# Mutations at the interface of a minibinder and a Mesorhizobium histidine phosphatase family protein

Target sequence: MLARLTMIASGATQAMRKGRFPSDEGLEPRALDRAGALAVSLRRADRVWTSPALAARQTAEALGLEATVEPLLGEQDFGRWAGKGFEEVQAEDPEGMAAWFADADAAPHGGESLAAVARRGAALMERLAGESGHTIAVTHAVPIRAAMLHVLGAPLSSVWKIDIEPLSLTEFRSDGRRWVLHASGVVVAG

Starting binder sequence: MSVEEMLYRIVFVPPESLLEAIRDEGYDDVLALVSRIFEASSSREEAFNDVLENAEELREKLAQ

Computed backbone of the complex, before any changes:
């Protein structure tokens, strides 16, 4: 049984430029244009899934993909930090910020820890290993990094050592026994 | 580039990516300061707090 998974990082949103925790923002106008340009480079897929997040759904649409929403692909849930600036959260909850930096199991915001995102990512990959063919999954940088660490057997503390740019492609392949990271960080030049 | 974007990158992205972006935009004085912060820091949290402490100076350099 041969499985291929192409994870596509959603396009850029204003949260990145404004220094805020994500809160389900839409794509910046330039991100829509860049996604459209990437569309011509995509290979055919047997299944196309998307994170329920607005930015991911807009990315899939701009890529010309008819995607099914898959909740396991969702962005990390930042709970009561969602939409707040990093400086604001640091001032209001310095102990929570410190815990979040130090501990992949911490969820001081009441949402999901990094470990929780990694667990749901692993569950999705286990399910996909039983399905032959090519899946395209539009998702987010953190789920992609967690998937890479899972495949490599690397500690989750290494998540910040991986750079996933908006609209980059990360490819995994499986022979039915295990996943292999095939390519990462592929960005189409304009 | 803004201090807010730098903070985002420290939180979610490897530090080399931020340094490369600063270099590509031609902010030599900012690059020198942020490089020194990263060289002195032993953790992402320390780097984050040090950028915050230098935010006013960073904003001045970015405006030049």
């Amino acid at each position: 049984m041969l499985a291929r998974l192409t994870m596509i990082a959603s396009g850029a949103t204003q949260a990145m430029r404004k220094g805020r925790f994500p809160s389900d923002e839409g794509l910046e106008p330039r991100a829509l244009d860049r996604a459209g340009a990437l569309a011509v480079s995509l290979r055919r897929a047997d299944r196309v899934w998307t994170s329920p997040a607005l930015a991911a759904r807009q990315t899939a649409e701009a890529l010309g993909l008819e995607a099914t929403v898959e909740p396991l692909l969702g962005e990390q849930d930042f709970g009561r930090w969602a939409g707040k600036g990093f400086e604001e959260v640091q001032a209001e909850d310095p102990e929570g910020m410190a815990a979040w930096f130090a501990d992949a199991d911490a969820a001081p915001h009441g949402g999901e820890s990094l470990a929780a995102v990694a667990r749901r990512g692993a569950a999705l990959m286990e399910r996909l290993a039983g399905e032959s063919g090519h899946t395209i999954a539009v998702t987010h940088a953190v789920p992609i990094r967690a998937a890479m660490l899972h495949v490599l057997g690397a500690p989750l503390s290494s998540v910040w050592k991986i750079d996933i740019e908006p609209l980059s492609l990360t490819e995994f392949r499986s022979d039915g026994r295990r996943w292999v990271l095939h390519a990462s960080g592929v960005v189409v030049a304009g | 580039m803004s201090v807010e974007e730098m903070l985002y990158r420290i939180v979610f992205v490897p530090p080399e990516s931020l340094l490369e972006a600063i270099r590509d935009e031609g902010y030599d004085d900012v690059l020198a300061l942020v490089s020194r912060i990263f060289e002195a820091s032993s953790s992402r949290e320390e780097a984050f707090n040090d950028v915050l402490e230098n935010a006013e100076e960073l904003r001045e350099k970015l405006a030049q």

The target was a histidine phosphatase family protein from Mesorhizobium. Helices 1 and 4 of the 64-residue binder lay against a largely aromatic surface that included target F21, F78, F86, W100, F101 and W160. The loop after helix 1 sat beside target D163. All structures and binding outcomes here were computational predictions, and none was measured experimentally.

Each mutant was made from the incumbent, the best design up to that point, and compared with it. Mutations always refer to binder residues.

## Helices 1 and 4 on the aromatic surface

The R44→Y mutant was predicted to lose a great deal of affinity. In helix 4, R44 had rested against target F101 and W160. Tyrosine might seem a natural partner for those rings, but the mutant could not be placed reliably on the target. The position may have needed arginine's flexibility or charge.

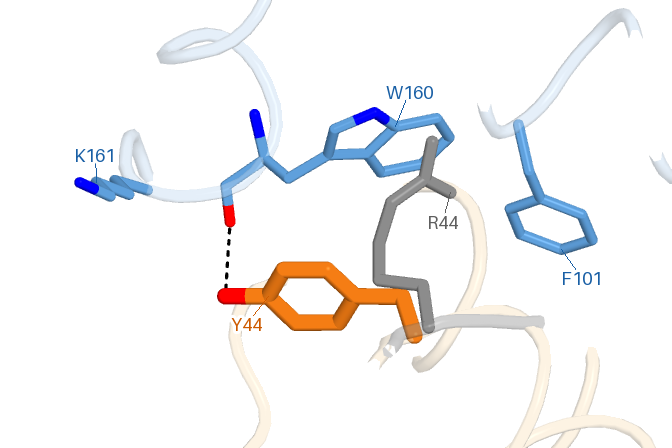
R44→Y near target F101, W160 and K161, with the old side chain in gray, the new one in orange and target residues in blue. These views use one predicted model apiece and draw its polar contacts as dashes; the text follows the consensus of the predictions, so the two can differ.

Under M6→I, Y8→F, V11→M and F48→Y, the modelled interface became much weaker. Binder M6 had no consistent partner, but Y8, V11 and F48 all met target F86, and the latter two also met target F101. No dependable complex emerged. Even conservative changes may have upset this cluster, although the loss could not be assigned to any one of them.

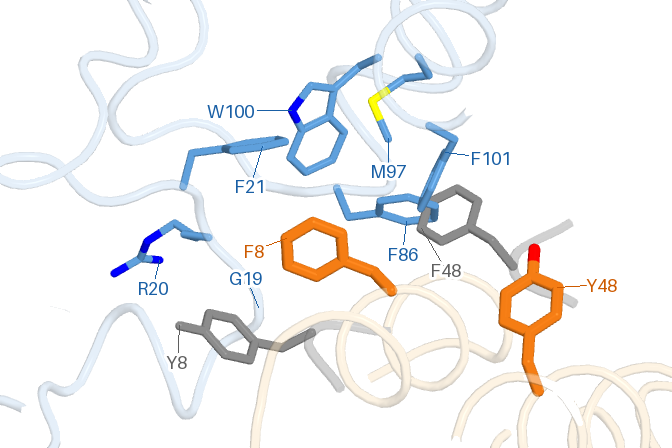
Y8→F and F48→Y, with target F21, F86, M97, W100 and F101.

In predicted binding, the mutant carrying E5→D, P14→D, R44→K and L52→Y underperformed the incumbent. Binder P14 had lain along target residues W160 to D163, whereas D14 put a negative charge near target D163 and E165. Binder K44 formed a salt bridge with target D163, but lost contact with F101 and sat near the positive R145. Binder position 5 remained marginal, and Y52 kept leucine's partners. Repulsion at positions 14 and 44 was a plausible cause, though neither was isolated.

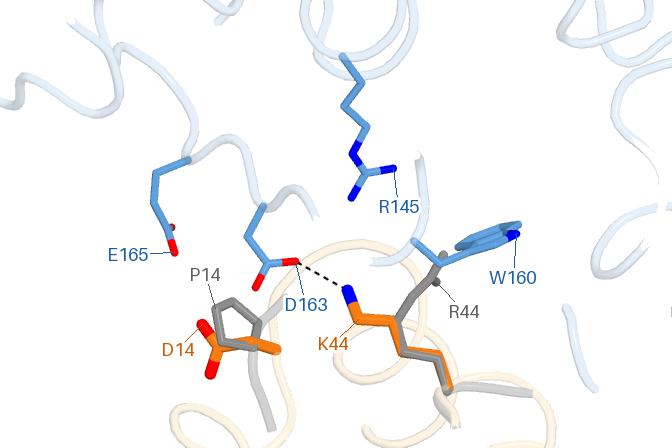
P14→D and R44→K near target R145, W160, D163 and E165, with the old binder laid onto the new pose.

All told, the Y8→I mutant was expected to bind far more weakly. Binder Y8 had spanned target A15, M16 and F86, and the isoleucine version had no trustworthy bound arrangement. A shorter, branched side chain probably could not replace the broad ring, suggesting that hydrophobicity alone was insufficient.

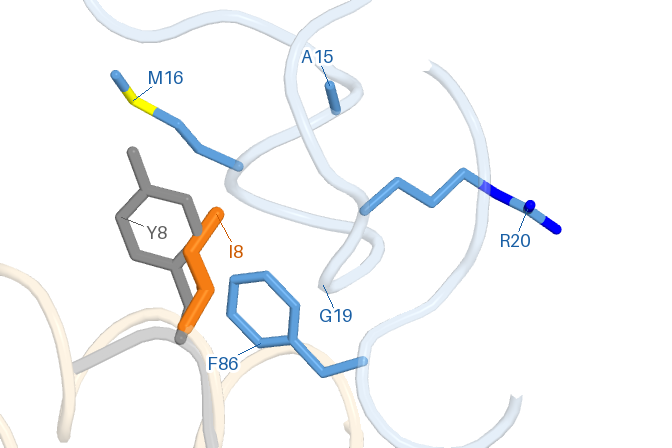
Y8→I among target A15, M16, G19, R20 and F86.

The computed affinity of the L52→I mutant, set against the incumbent, came out about even. Either isomer at this helix 4 position lay against target E87 and Q90, and binder L7 picked up a contact with target E87. This polar edge apparently tolerated a change in branching. The starting design remained the incumbent.

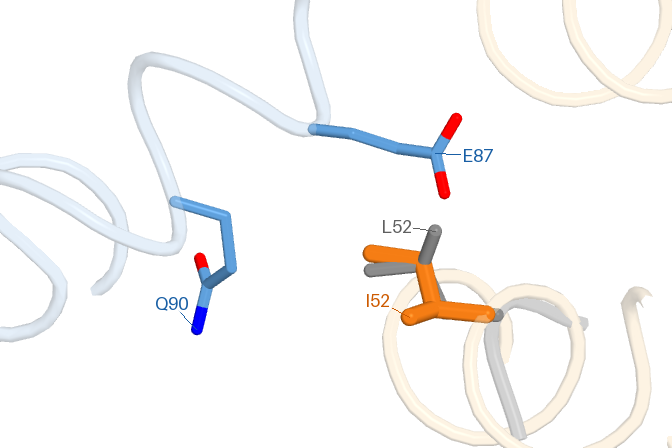
L52→I beside target E87 and Q90.

## Along helix 1

Introducing E4→D, R9→Y, S17→G and L52→I increased predicted affinity, and all four were carried forward. Binder E4 had touched target K18. The shorter D4 instead sat against target G19, G85 and E87 and hydrogen-bonded to the backbone of F86 and E87. Those residues begin a target helix, where exposed backbone NH groups suit a carboxylate, perhaps enough to offset the nearby charge of E87.

Binder Y9 also reached target M16, where R9 had made no lasting contact. G17 gave up serine's hydrogen bond to target D163, and I52 kept the same neighbours. Elsewhere, binder L7 gained target F86, while binder F12 lost target W100 and its backbone hydrogen bond to R145. D4 and Y9 were the likeliest contributors, but their effects were not separated.

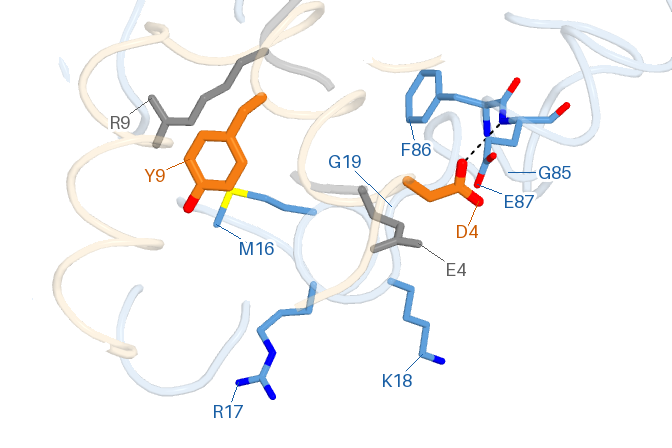
E4→D and R9→Y, with target M16, K18, G19, G85, F86 and E87.

The D4→N mutant lost predicted affinity. Asparagine kept the hydrogen bonds to the backbone of target F86 and E87 and removed the charge conflict with E87, but no longer nestled against G85 and E87. The loss suggested that a negative charge at the start of this target helix was worth more than the repulsion cost.

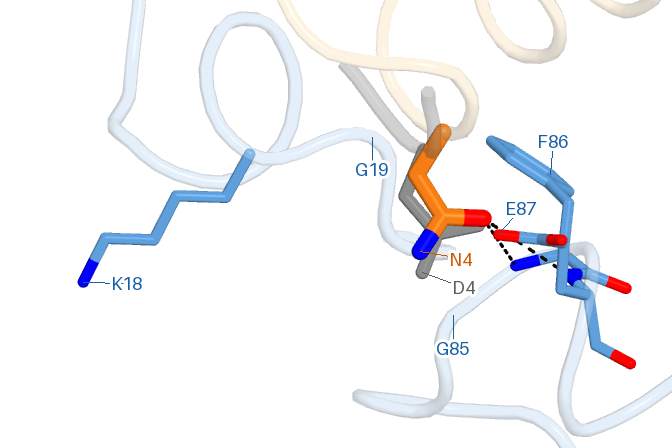
D4→N beside target G19, G85, F86 and E87.

Under E5→Q, P14→A, D24→E and E25→N, the computed interface became far weaker. In the incumbent, binder E5 touched target R17 and binder P14 touched target D163, I164 and E165. Binder D24 and E25, in helix 2, had no regular target partners. The mutant's placement was too uncertain to show which mutation mattered.

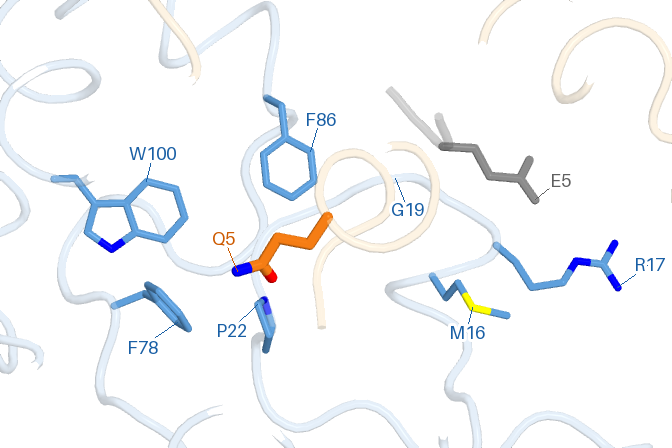
E5→Q with target M16, R17 and G19, the mutant laid onto the earlier design's pose.

The Y8→L mutant's modelled binding fell far short of the incumbent's. It removed the ring that had lain against target A15, M16 and F86, and no reliable binding mode remained. Leucine generally suits a helix better than isoleucine, so the large loss with both pointed to tyrosine's shape and reach more than to helix stability.

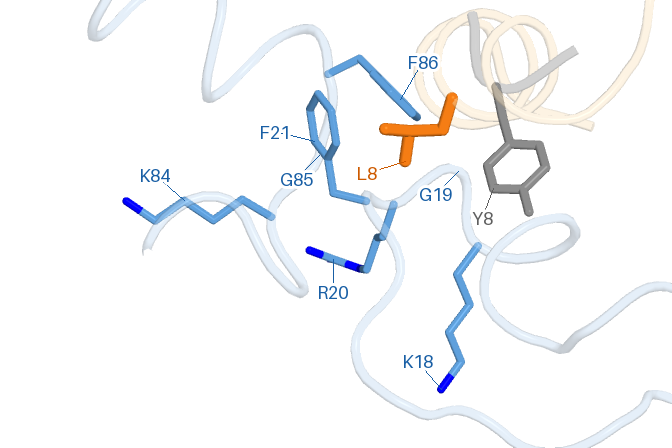
Y8→L with target G19, F21, G85 and F86, the mutant laid onto the earlier design's pose.

Overall, the V11→W mutant was predicted to bind much more weakly. Binder V11 had fitted among target F86, W100 and W160, with its backbone hydrogen-bonded to target R145. The mutant gave no credible complex to inspect, but an indole was probably too bulky for a space already lined with large rings.

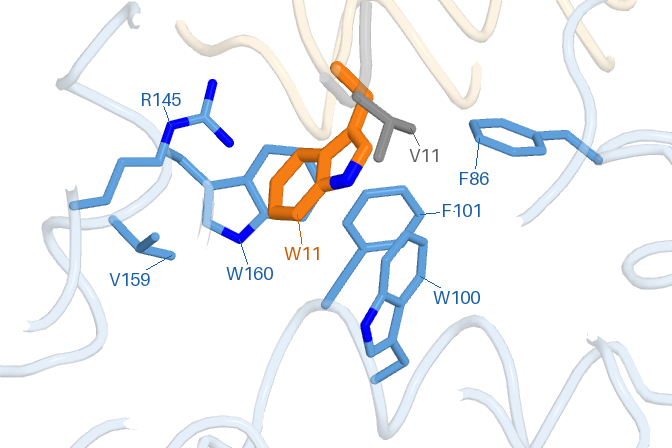
V11→W among target F86, W100, F101, R145 and W160.

## The helix 4 surface and the tryptophan patch

Set against the incumbent, the predicted affinity of the D50→K mutant came out ahead, and the mutation was kept. Neither aspartate nor lysine at this helix 4 position made a persistent target contact, so the contacts did not explain the gain. An effect on the binder's own helix or on its net negative charge was possible.

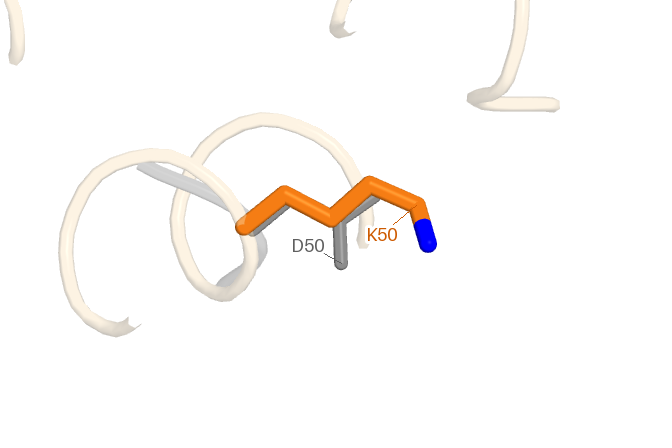
D50→K, with no target residue close enough to be drawn.

Introducing V11→L decreased the computed affinity. Leucine retained valine's contacts with target W100 and W160 and the backbone hydrogen bond to R145, and it also reached F86 and F101. However, neighbouring binder F12 lost target P22 and V142 while gaining W100, and binder P14 lost target I164. The larger side chain seemed to win its contacts by displacing its neighbours.

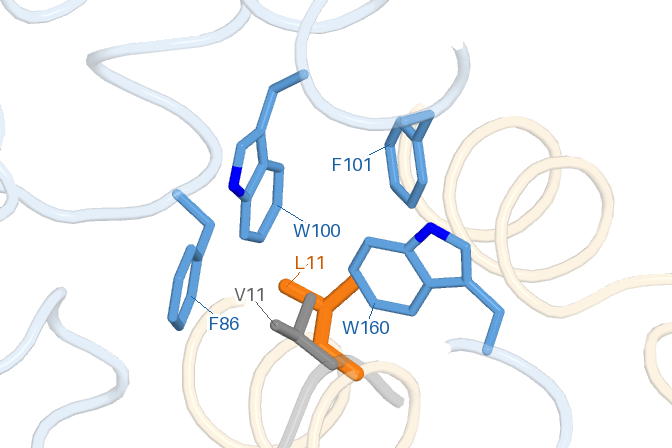
V11→L among target F86, W100, F101 and W160.

The mutant combining Y8→S, V11→M, I52→T and R59→Y lost much of its predicted affinity. Binder S8 hydrogen-bonded to the backbone of target M16 but gave up tyrosine's packing against A15, M16 and F86. Binder M11 added target F101, binder T52 lost target E87, and binder Y59 replaced a salt bridge to that glutamate with a hydrogen bond. Losing the ring fitted the earlier results at position 8, although the other mutations may have contributed.

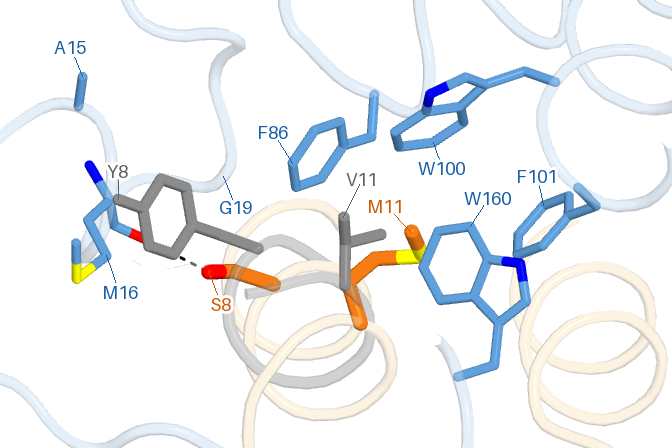
V11→M and Y8→S, with target A15, M16, F86, W100, F101 and W160.

Under L7→K, V11→M, E45→Q and F48→W, the interface was expected to become much weaker. Binder L7 and F48 had covered target F86, binder E45 and F48 had met target F101, and binder V11 had sat against target W100 and W160. The mutant could not be positioned with confidence. A new charge beside nonpolar surface and crowding from larger side chains were both possible causes.

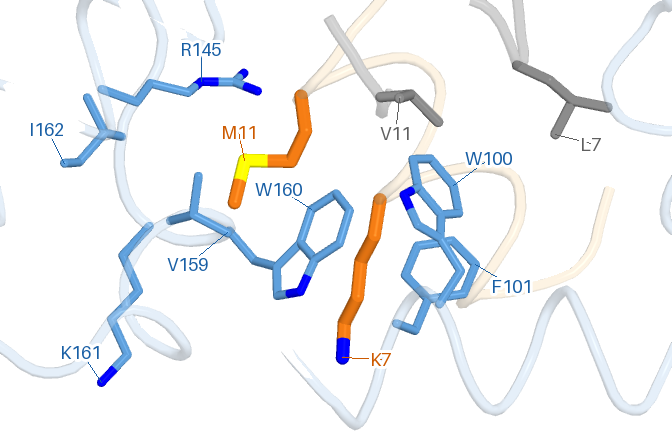
V11→M and L7→K, with target W100, F101, R145 and W160.

## The acidic loop and the surroundings of target F86

The P14→S mutant outperformed the incumbent in predicted binding and replaced it. Proline had rested against target D163, I164 and E165 without being able to donate a hydrogen bond. Serine stayed against D163 and hydrogen-bonded to E165. Nearby, binder V11, F12 and V13 gained contacts with target F101, W100 and M16, respectively. A small neutral donor appeared to suit this acidic loop, and a freer backbone may have helped helix 1 settle. Aspartate and alanine, tried earlier only in combinations, lack serine's hydroxyl.

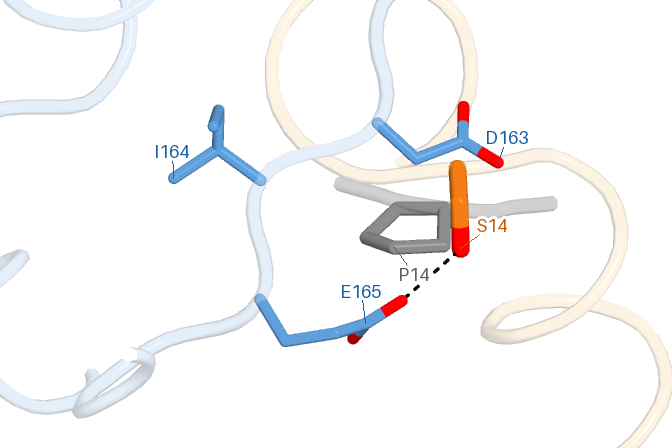
P14→S beside target D163, I164 and E165.

On balance, the F48→M mutant was modelled as binding more weakly. Methionine preserved the contacts with target M97 and F101 but lost F86. Binder D4 also slipped away from target G19 and G85, and a new hydrogen bond from binder S14 to target D163 evidently did not compensate. The phenyl ring may have helped seat both binder helices around target F86.

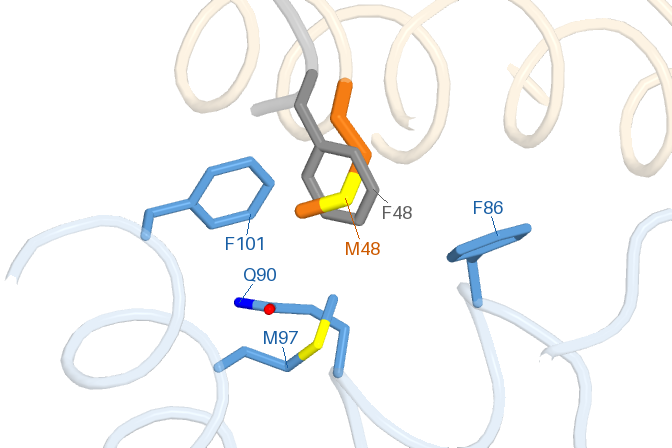
F48→M among target F86, Q90, M97 and F101.

The expected affinity of the Y8→E mutant came out far behind that of the incumbent. Glutamate still touched target M16 and F86 but lost A15. Placing a carboxylate against these nonpolar side chains probably carried a desolvation cost, while offering less packing surface than the ring.

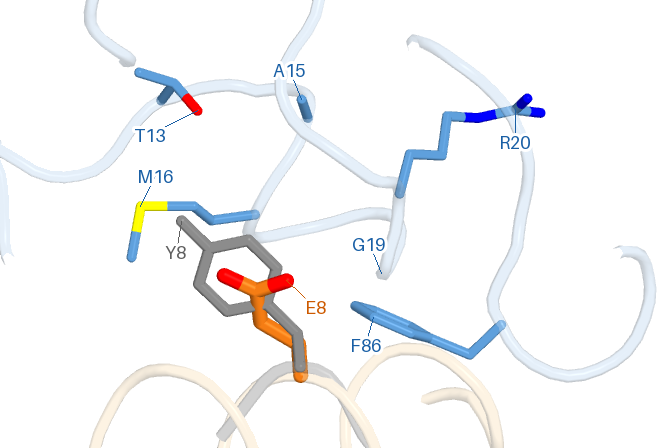
Y8→E among target T13, A15, M16 and F86.

## The whole interface

The best design was the P14→S mutant, which also carried E4→D, R9→Y, S17→G, D50→K and L52→I. It was predicted to bind far better than the starting design, and its interface was modelled with confidence.

Final binder sequence: MSVDEMLYYIVFVSPEGLLEAIRDEGYDDVLALVSRIFEASSSREEAFNKVIENAEELREKLAQ

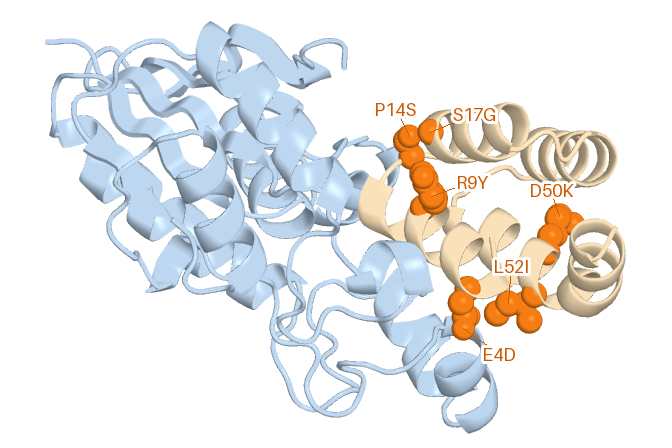
The final complex, with the target in pale blue, the binder in pale orange and side chains that differ from the start as orange spheres.

The predictions favored a closely fitted nonpolar core on the binder: tyrosine at 8 against target A15, M16 and F86, compact valine at 11 against target W100, F101 and W160, and phenylalanine at 48 across target F86, M97 and F101. Binder F12 occupied a pocket that included target F21, F78 and W100, but it was never varied.

Around that core, they favored short polar side chains with specific partners: aspartate at 4 for the backbone of target F86 and E87, and serine at 14 for target E165. Arginine was preferred at 44, where it ended up forming a salt bridge with target D163 and hydrogen bonds to the backbone of W160 and I162. Position 52 accepted leucine or isoleucine, and lysine at 50 helped for reasons the contacts left open.

The predictions disfavored aliphatic or acidic replacements for binder Y8, extra bulk at 11, a neutral amide at 4, tyrosine at 44 and methionine at 48. On this surface they rewarded side chains that fitted alongside their neighbours, and extra contacts alone did not ensure a gain.